# Side-chain replacements in a minibinder against HypC

The target is the hydrogenase assembly protein HypC from Thermoprotei.

Target sequence: MCLGVPAKVLRVWSVGELRYAEVDLGGLSKEVILALDEPVNEGDYVIVHAGMGISKIKEEEVEETLKIWEDLYNQGLHIEQ

Starting binder sequence: GDVEHRLDRARDIRESLTMDIEAAKQIRPGTAQMARDVRLFLRLLRRERRGVRRLERAVRAGDQAADARILRLILRAARRAVRAIDRLLAAQ

Predicted complex (target, then binder):
Amino acid sequence: MCLGVPAKVLRVWSVGELRYAEVDLGGLSKEVILALDEPVNEGDYVIVHAGMGISKIKEEEVEETLKIWEDLYNQGLHIEQ
Amino acid sequence: GDVEHRLDRARDIRESLTMDIEAAKQIRPGTAQMARDVRLFLRLLRRERRGVRRLERAVRAGDQAADARILRLILRAARRAVRAIDRLLAAQ
């Protein structure tokens, strides 16, 4: 899916000019590229889109953001027949 | 190594964007406004994918300064794509 999904940052590291994070995405560990241009630390939450961290969000906004995704899926952004 | 790792992550992104583009082509808009938002969304996803291809080339060339600059362009397209789909939801 192409929508932004919130994930908790578990680790952050750099390879050259690119930053990466291991994130907890729905209970699974996933490695993403951090494309956002602000600092990211362990415990932060980021929006993940196509394997890229694109925004930070506040912890209190995580549940509301997940609900938006759930509403999109349920309300007929129908991707398959 | 470092180059292969970066290429693997970029390839994963490009493949994910390809799947997203194909899925978005199947959206059946019910209004003219929805159709416009879907077209914008597709345009932005394709721009992201072109950017990722540029990133892959820069990584292969060892041009690390270009890596960060190209990723920033991809980021701008990605944020716009997410906003476009959010507008589609709000218009329902």
């Amino acid at each position: 899916m192409c929508l932004g999904v919130p994930a908790k940052v578990l680790r952050v590291w750099s390879v050259g000019e690119l930053r990466y994070a291991e994130v907890d995405l729905g209970g699974l560990s996933k490695e993403v590229i951090l494309a956002l241009d602000e600092p990211v630390n362990e415990g932060d939450y980021v929006i993940v889109h196509a394997g890229m961290g694109i925004s930070k969000i506040k912890e209190e906004e995580v549940e509301e953001t997940l609900k938006i995704w759930e509403d999109l899926y349920n309300q007929g952004l129908h991707i398959e027949q | 190594g470092d180059v292969e790792h970066r290429l693997d992550r970029a390839r994963d992104i490009r493949e994910s964007l390809t799947m997203d583009i194909e899925a978005a082509k199947q959206i059946r808009p019910g209004t003219a406004q929805m159709a416009r938002d879907v077209r914008l969304f597709l345009r932005l996803l394709r721009r992201e994918r072109r950017g990722v291809r540029r990133l892959e080339r820069a990584v292969r060339a060892g041009d690390q300064a270009a890596d960060a600059r190209i990723l920033r362009l991809i980021l701008r397209a990605a944020r716009r794509a997410v906003r476009a789909i959010d507008r589609l939801l709000a218009a329902q």

All structures and outcomes here are computed rather than measured, so read each effect on binding as a prediction.

1. What does L75G, in the binder's third helix, do? Prediction: The mutant is expected to bind far more tightly than the starting design. L75 lies against target A35, L36 and I54, whereas glycine only grazes A35. Binder A78 now meets target I54, binder R79 hydrogen-bonds to the backbone of target A35, and binder F41 reaches target M1, although the first helix loses some packing on target Y20 and I33. The leucine probably holds the third helix too far from the target. L75G is carried forward in the best design so far.

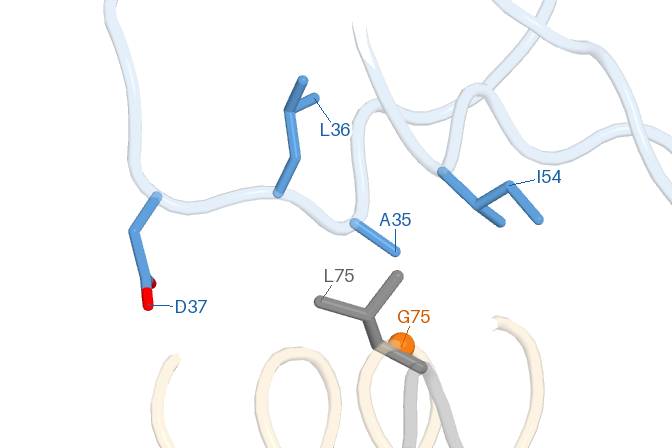
L75G beside target A35, L36, D37 and I54, with the old side chain in gray, the new residue in orange and target residues in blue. The close-ups each come from a single predicted structure, whose polar contacts are dashed; the discussion ignores those that don't recur across predictions.

2. How does I13L+Q64I, in the first and third helices, compare with the best design so far? Prediction: Computed affinity decreases. Leucine at binder position 13 keeps target G51 and M52 but trades A50 for I33. Binder I64 rests against target E17, which the glutamine only skims, and binder I27 gains target L77. The altered shape at 13 or a nonpolar group beside a charge could be responsible, but the pair does not separate them. Neither replacement is kept.

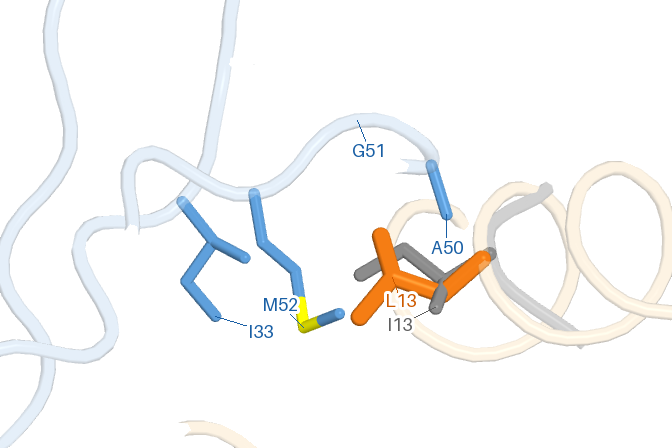
I13L with target I33, A50, G51 and M52.

3. What happens with L17V+R72D? Prediction: The mutant is expected to bind more weakly and is set aside. In the binder's first helix, the shorter valine almost loses the leucine's contact with target A50. In the third helix, an arginine touching target D37 becomes an aspartate, bringing two negative charges together. Lost packing and repulsion are both plausible costs, and binder R9 also leaves target E31.

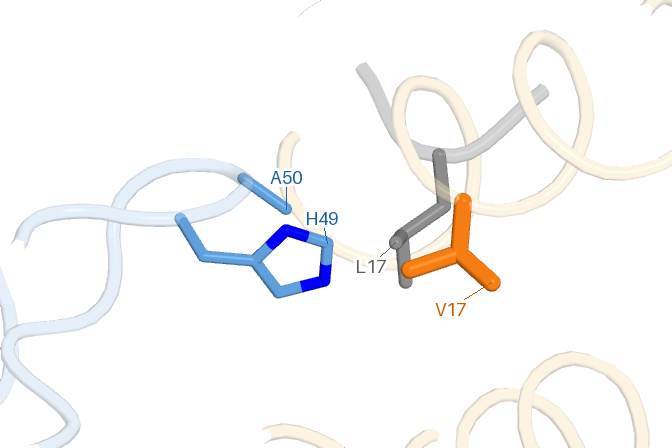
L17V with target H49 and A50.

4. Does T31S, in a binder loop, make a difference? Prediction: Modeled affinity is essentially unchanged. Neither threonine nor serine makes a lasting contact with the target, so the missing methyl group probably has little bearing on the interface. T31 stays.

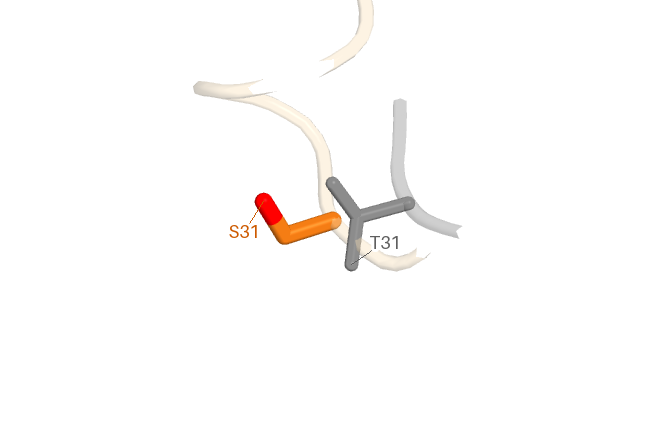
T31S, with no target residue near enough to be drawn.

5. What about L89M, near the end of the third helix? Prediction: Computed affinity stays about level, and the replacement is not kept. The leucine touches target L72, while the more flexible methionine lies against target M1 and L77. Binder R6 and R9 gain target V15 and Y20 respectively, and binder I13 loses target A50. These exchanges appear to balance.

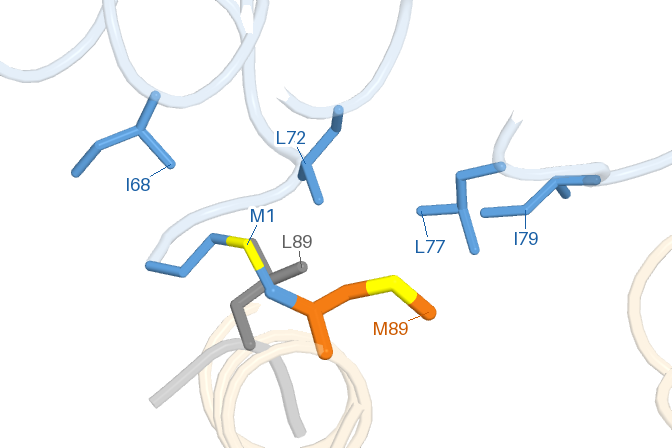
L89M with target M1, I68, L72, L77 and I79.

6. How does the binder respond to L17R+A78V? Prediction: Modeled affinity decreases sharply. Binder R17 gives up the leucine's packing on target A50 and only brushes target M1 and H49. In the third helix, V78 touches target H49 as well as I54. The whole binder shifts, forming salt bridges from its R72 and R76 to target D37 while its first helix loses contacts with target E31 and M52. A charge at a nonpolar contact, extra bulk at 78, or both may displace it. Both replacements are dropped.

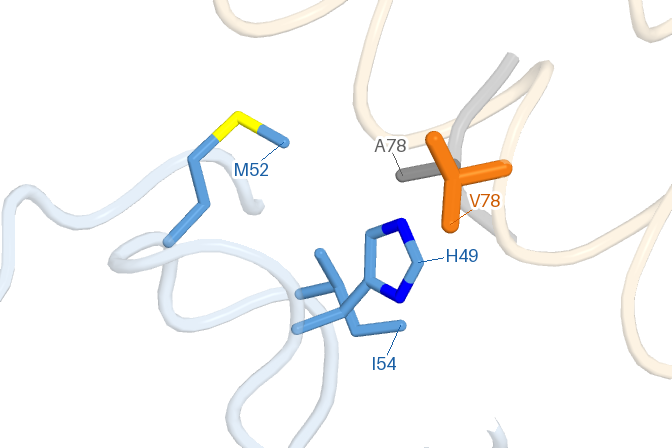
A78V with target H49, M52 and I54.

7. What follows from S16T, in the first helix? Prediction: The mutant is expected to bind about as tightly as the best design so far. Serine and threonine both sit against target A50, and the added methyl group finds no new partner. S16 remains.

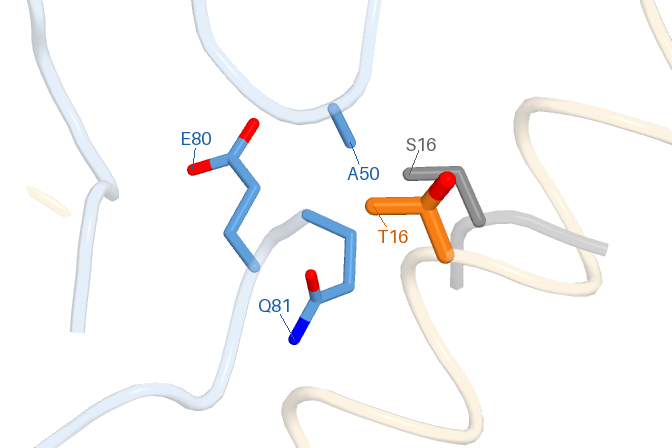
S16T with target A50, E80 and Q81.

8. What is the effect of D20N, one turn further along? Prediction: There is no appreciable change in computed affinity. Binder D20 makes only glancing contact with target M1, H49 and A50. The neutral asparagine hydrogen-bonds to the backbone of target E80, which binder M19 now also touches. E80 lies near the end of the target chain, where flexibility may limit the value of these contacts. The replacement is not adopted.

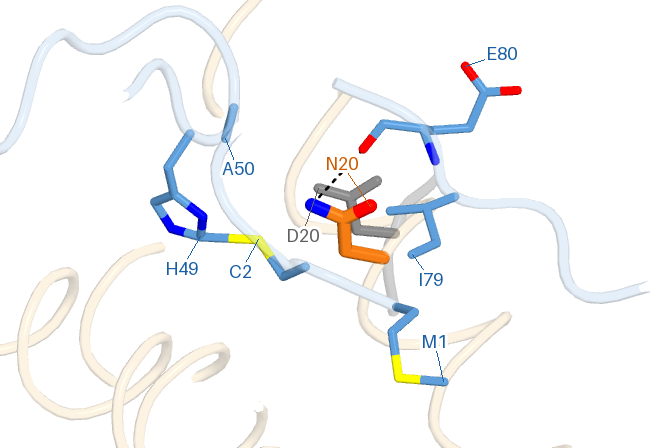
D20N with target M1, C2, H49, A50, I79 and E80.

9. How does V82I, in the third helix, fare? Prediction: Modeled affinity holds steady. Both branched, nonpolar side chains rest on target L3, suggesting that there is room for another carbon but no reward for it. V82 is retained.

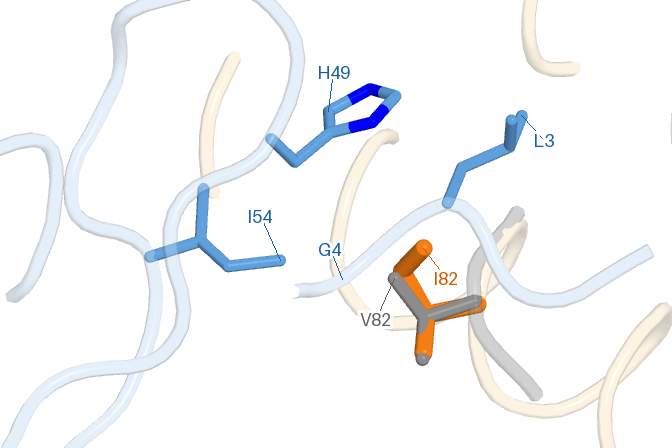
V82I with target L3, G4, H49 and I54.

10. What does A23L do, late in the first helix? Prediction: Binding is expected to be much the same. Leucine touches target M1 as alanine does, while binder F41 loses its contact with that methionine. The larger side chain may simply substitute one contact for another, and it is not carried forward.

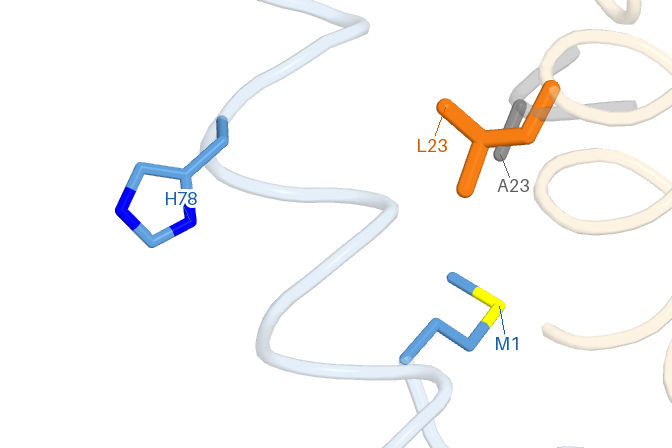
A23L with target M1 and H78.

11. And A23W, at the same position? Prediction: Computed affinity again stays close to that of the best design so far. Tryptophan reaches target L3 and L72 instead of M1, but binder F41 loses target M1 and binder I85 loses target L3. As with leucine, bulk here seems to redistribute packing without a net gain. A23 stays.

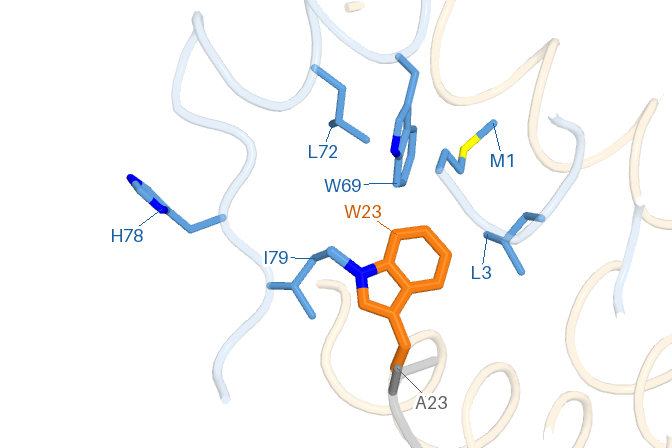
A23W with target M1, L3, W69, L72, H78 and I79.

12. What comes of Q64T+A68R, early in the third helix? Prediction: The pair leaves modeled affinity about where it is. Both original binder residues only skim the target around E17, as does the new threonine. Binder R68 packs against target E17 and forms a salt bridge with it. Elsewhere the binder gains contacts with target V15 and Y20 and loses others with A50 and M1. A salt bridge at the rim may add little because water competes for both charges. Neither replacement is retained.

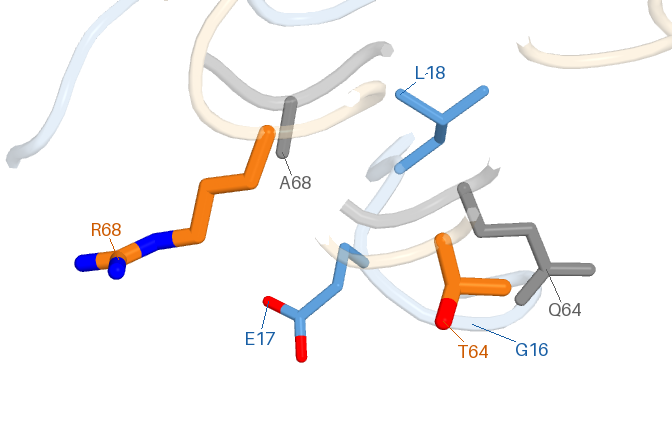
Q64T+A68R with target G16, E17 and L18.

13. What happens with E48R, in the second helix? Prediction: The mutant is expected to bind far more weakly. Binder E48 lies against target H49 and hydrogen-bonds to it. With arginine, the binder has no reliable modeled position, so new contacts cannot be described. Glutamate can accept a hydrogen bond from histidine, and a longer, positively charged donor probably cannot fill that role. E48 is kept.

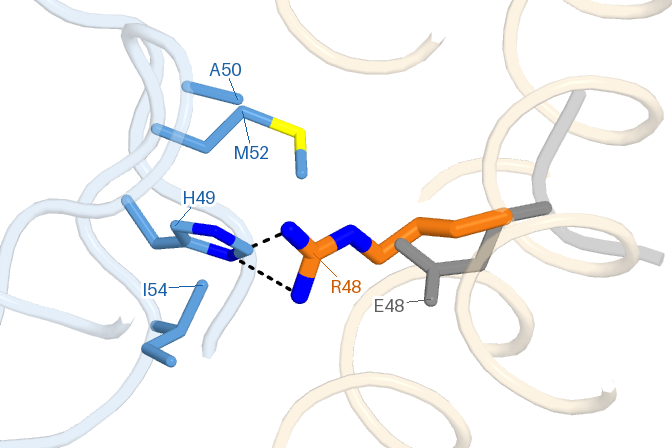
E48R with target H49, A50, M52 and I54.

14. How does D2W+A78N compare? Prediction: There is a large decrease in computed affinity, and the pair is discarded. Binder D2, at the start of the first helix, hardly reaches target V15, whereas binder A78 sits against target I54. The mutant's placement is too uncertain to assign contacts. A larger, polar side chain facing I54 is a plausible cause, but the tryptophan may contribute too.

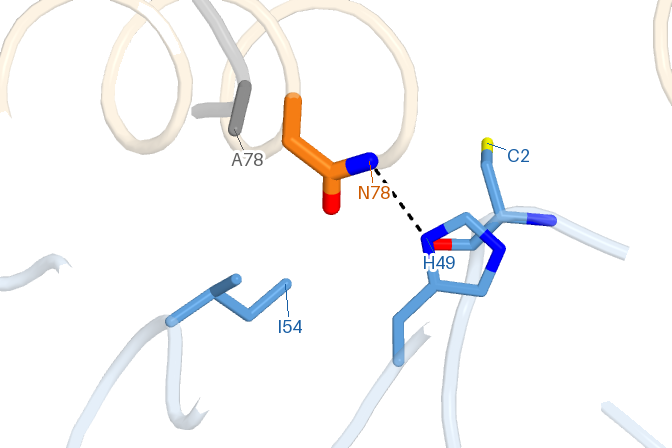
A78N with target C2, H49 and I54.

15. What does Q64R+L71G, both in the third helix, produce? Prediction: Modeled affinity is roughly unchanged. Binder L71 covers target I33 and A35, and glycine keeps only a faint contact with A35. Meanwhile binder R64 meets target L18, binder H5 and R6 meet target Y20, and binder R9 meets target I33. These gains may offset the missing leucine. The pair is not kept.

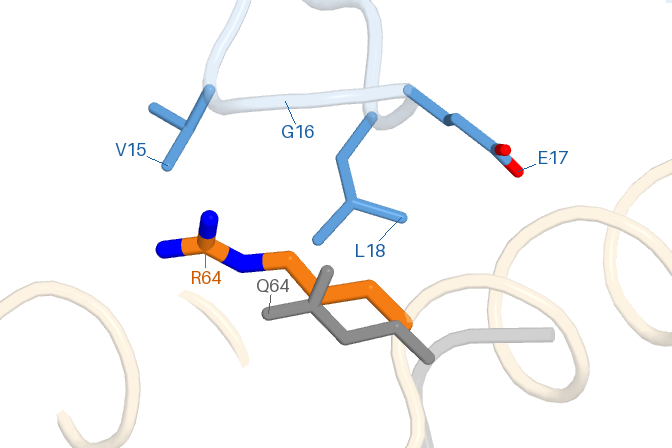
Q64R with target V15, G16, E17 and L18.

16. What is the result of D2P+A68S? Prediction: Computed affinity increases. Binder position 2 only grazes target V15 before and after, and position 68 goes from skimming target E17 and L18 to skimming L18 alone, so their own contacts do not explain the gain. In the first helix, however, H5 now rests on target Y20, R6 hydrogen-bonds to it, and R9 lies against target I33. Proline often suits the start of a helix and may help seat this one, though neither replacement is tested alone. Both join L75G in the best design so far.

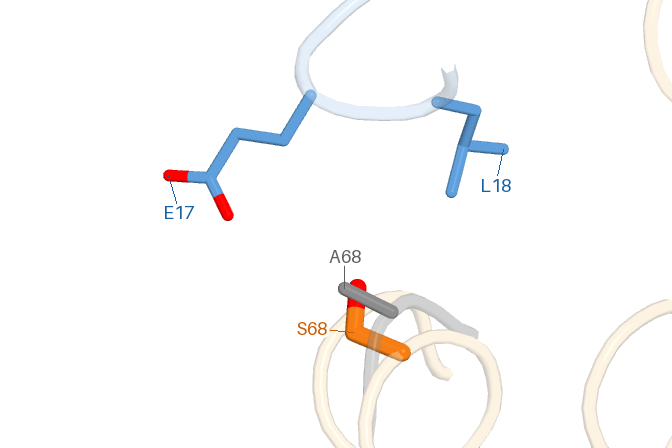
A68S with target E17 and L18.

17. How does L89D affect this design? Prediction: The mutant is expected to bind with similar strength. Binder L89 touches target I68 and L72, while aspartate makes no persistent contact. Together with L89M, this suggests that packing at the tip of the third helix contributes little. L89 stays.

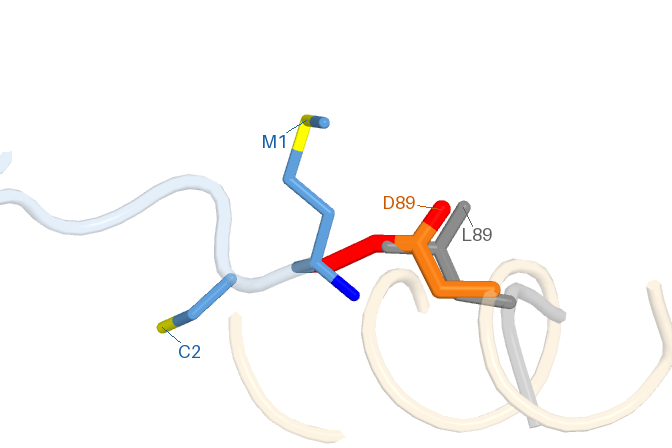
L89D with target M1 and C2, the old binder laid onto the new pose.

18. What about E48F+V82A, in the second and third helices? Prediction: Modeled affinity decreases greatly. Binder E48 hydrogen-bonds to target H49, and binder V82 fits against target G4 and I54. The mutant cannot be placed on the target with confidence. Phenylalanine lacks the glutamate's hydrogen-bond acceptor, consistent with the loss seen for E48R, but the smaller alanine may also cost packing. Neither replacement is kept.

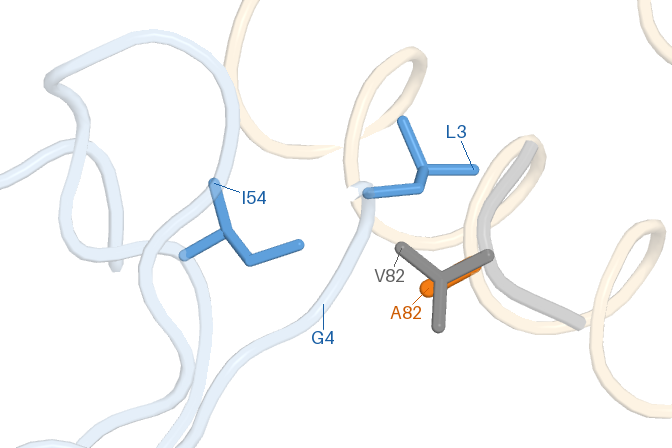
V82A with target L3, G4 and I54, the mutant laid onto the earlier design's pose.

The best design overall is mutant 16, which carries D2P+A68S+L75G. It has a confidently modeled interface and is predicted to bind far more tightly than the starting design.

Final binder sequence: GPVEHRLDRARDIRESLTMDIEAAKQIRPGTAQMARDVRLFLRLLRRERRGVRRLERAVRAGDQAADSRILRLIGRAARRAVRAIDRLLAAQ

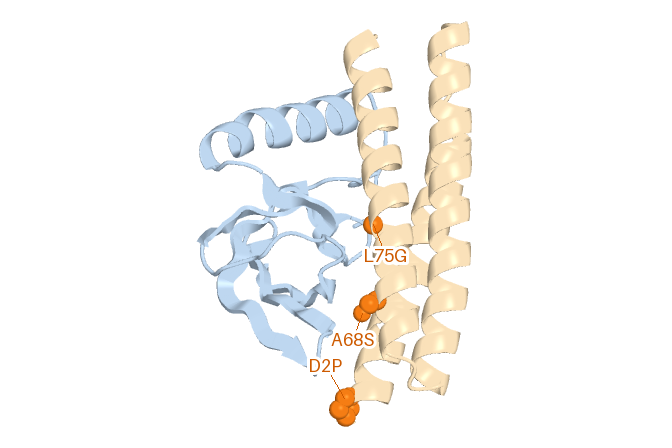
The whole final complex, with the target in pale blue, the binder in pale orange and the side chains that differ from the start as orange spheres.

What does HypC want from a binder? The predictions favor a third helix lying close against target A35 and I54, with glycine rather than leucine at binder position 75, alanine at 78, valine or isoleucine at 82, and R79 hydrogen-bonding to the target backbone. They favor glutamate at binder position 48, facing target H49. In the first helix, nonpolar I13 and L17 cover the patch around target A50, while binder H5, R6 and R9 engage target Y20, E31 and I33. Binder P2 and S68 are favored as a pair.

The clearest things to avoid in the binder, according to the predictions, are leucine at 75 and arginine at 48. Paired replacements also argue, less directly, against phenylalanine at 48, larger residues at 78, replacing I13 or L17, and a negative charge at 72, where arginine pairs with target D37. The replacements tried at binder positions 16, 20, 23, 31 and 89 leave predicted affinity about the same, even when they add a contact.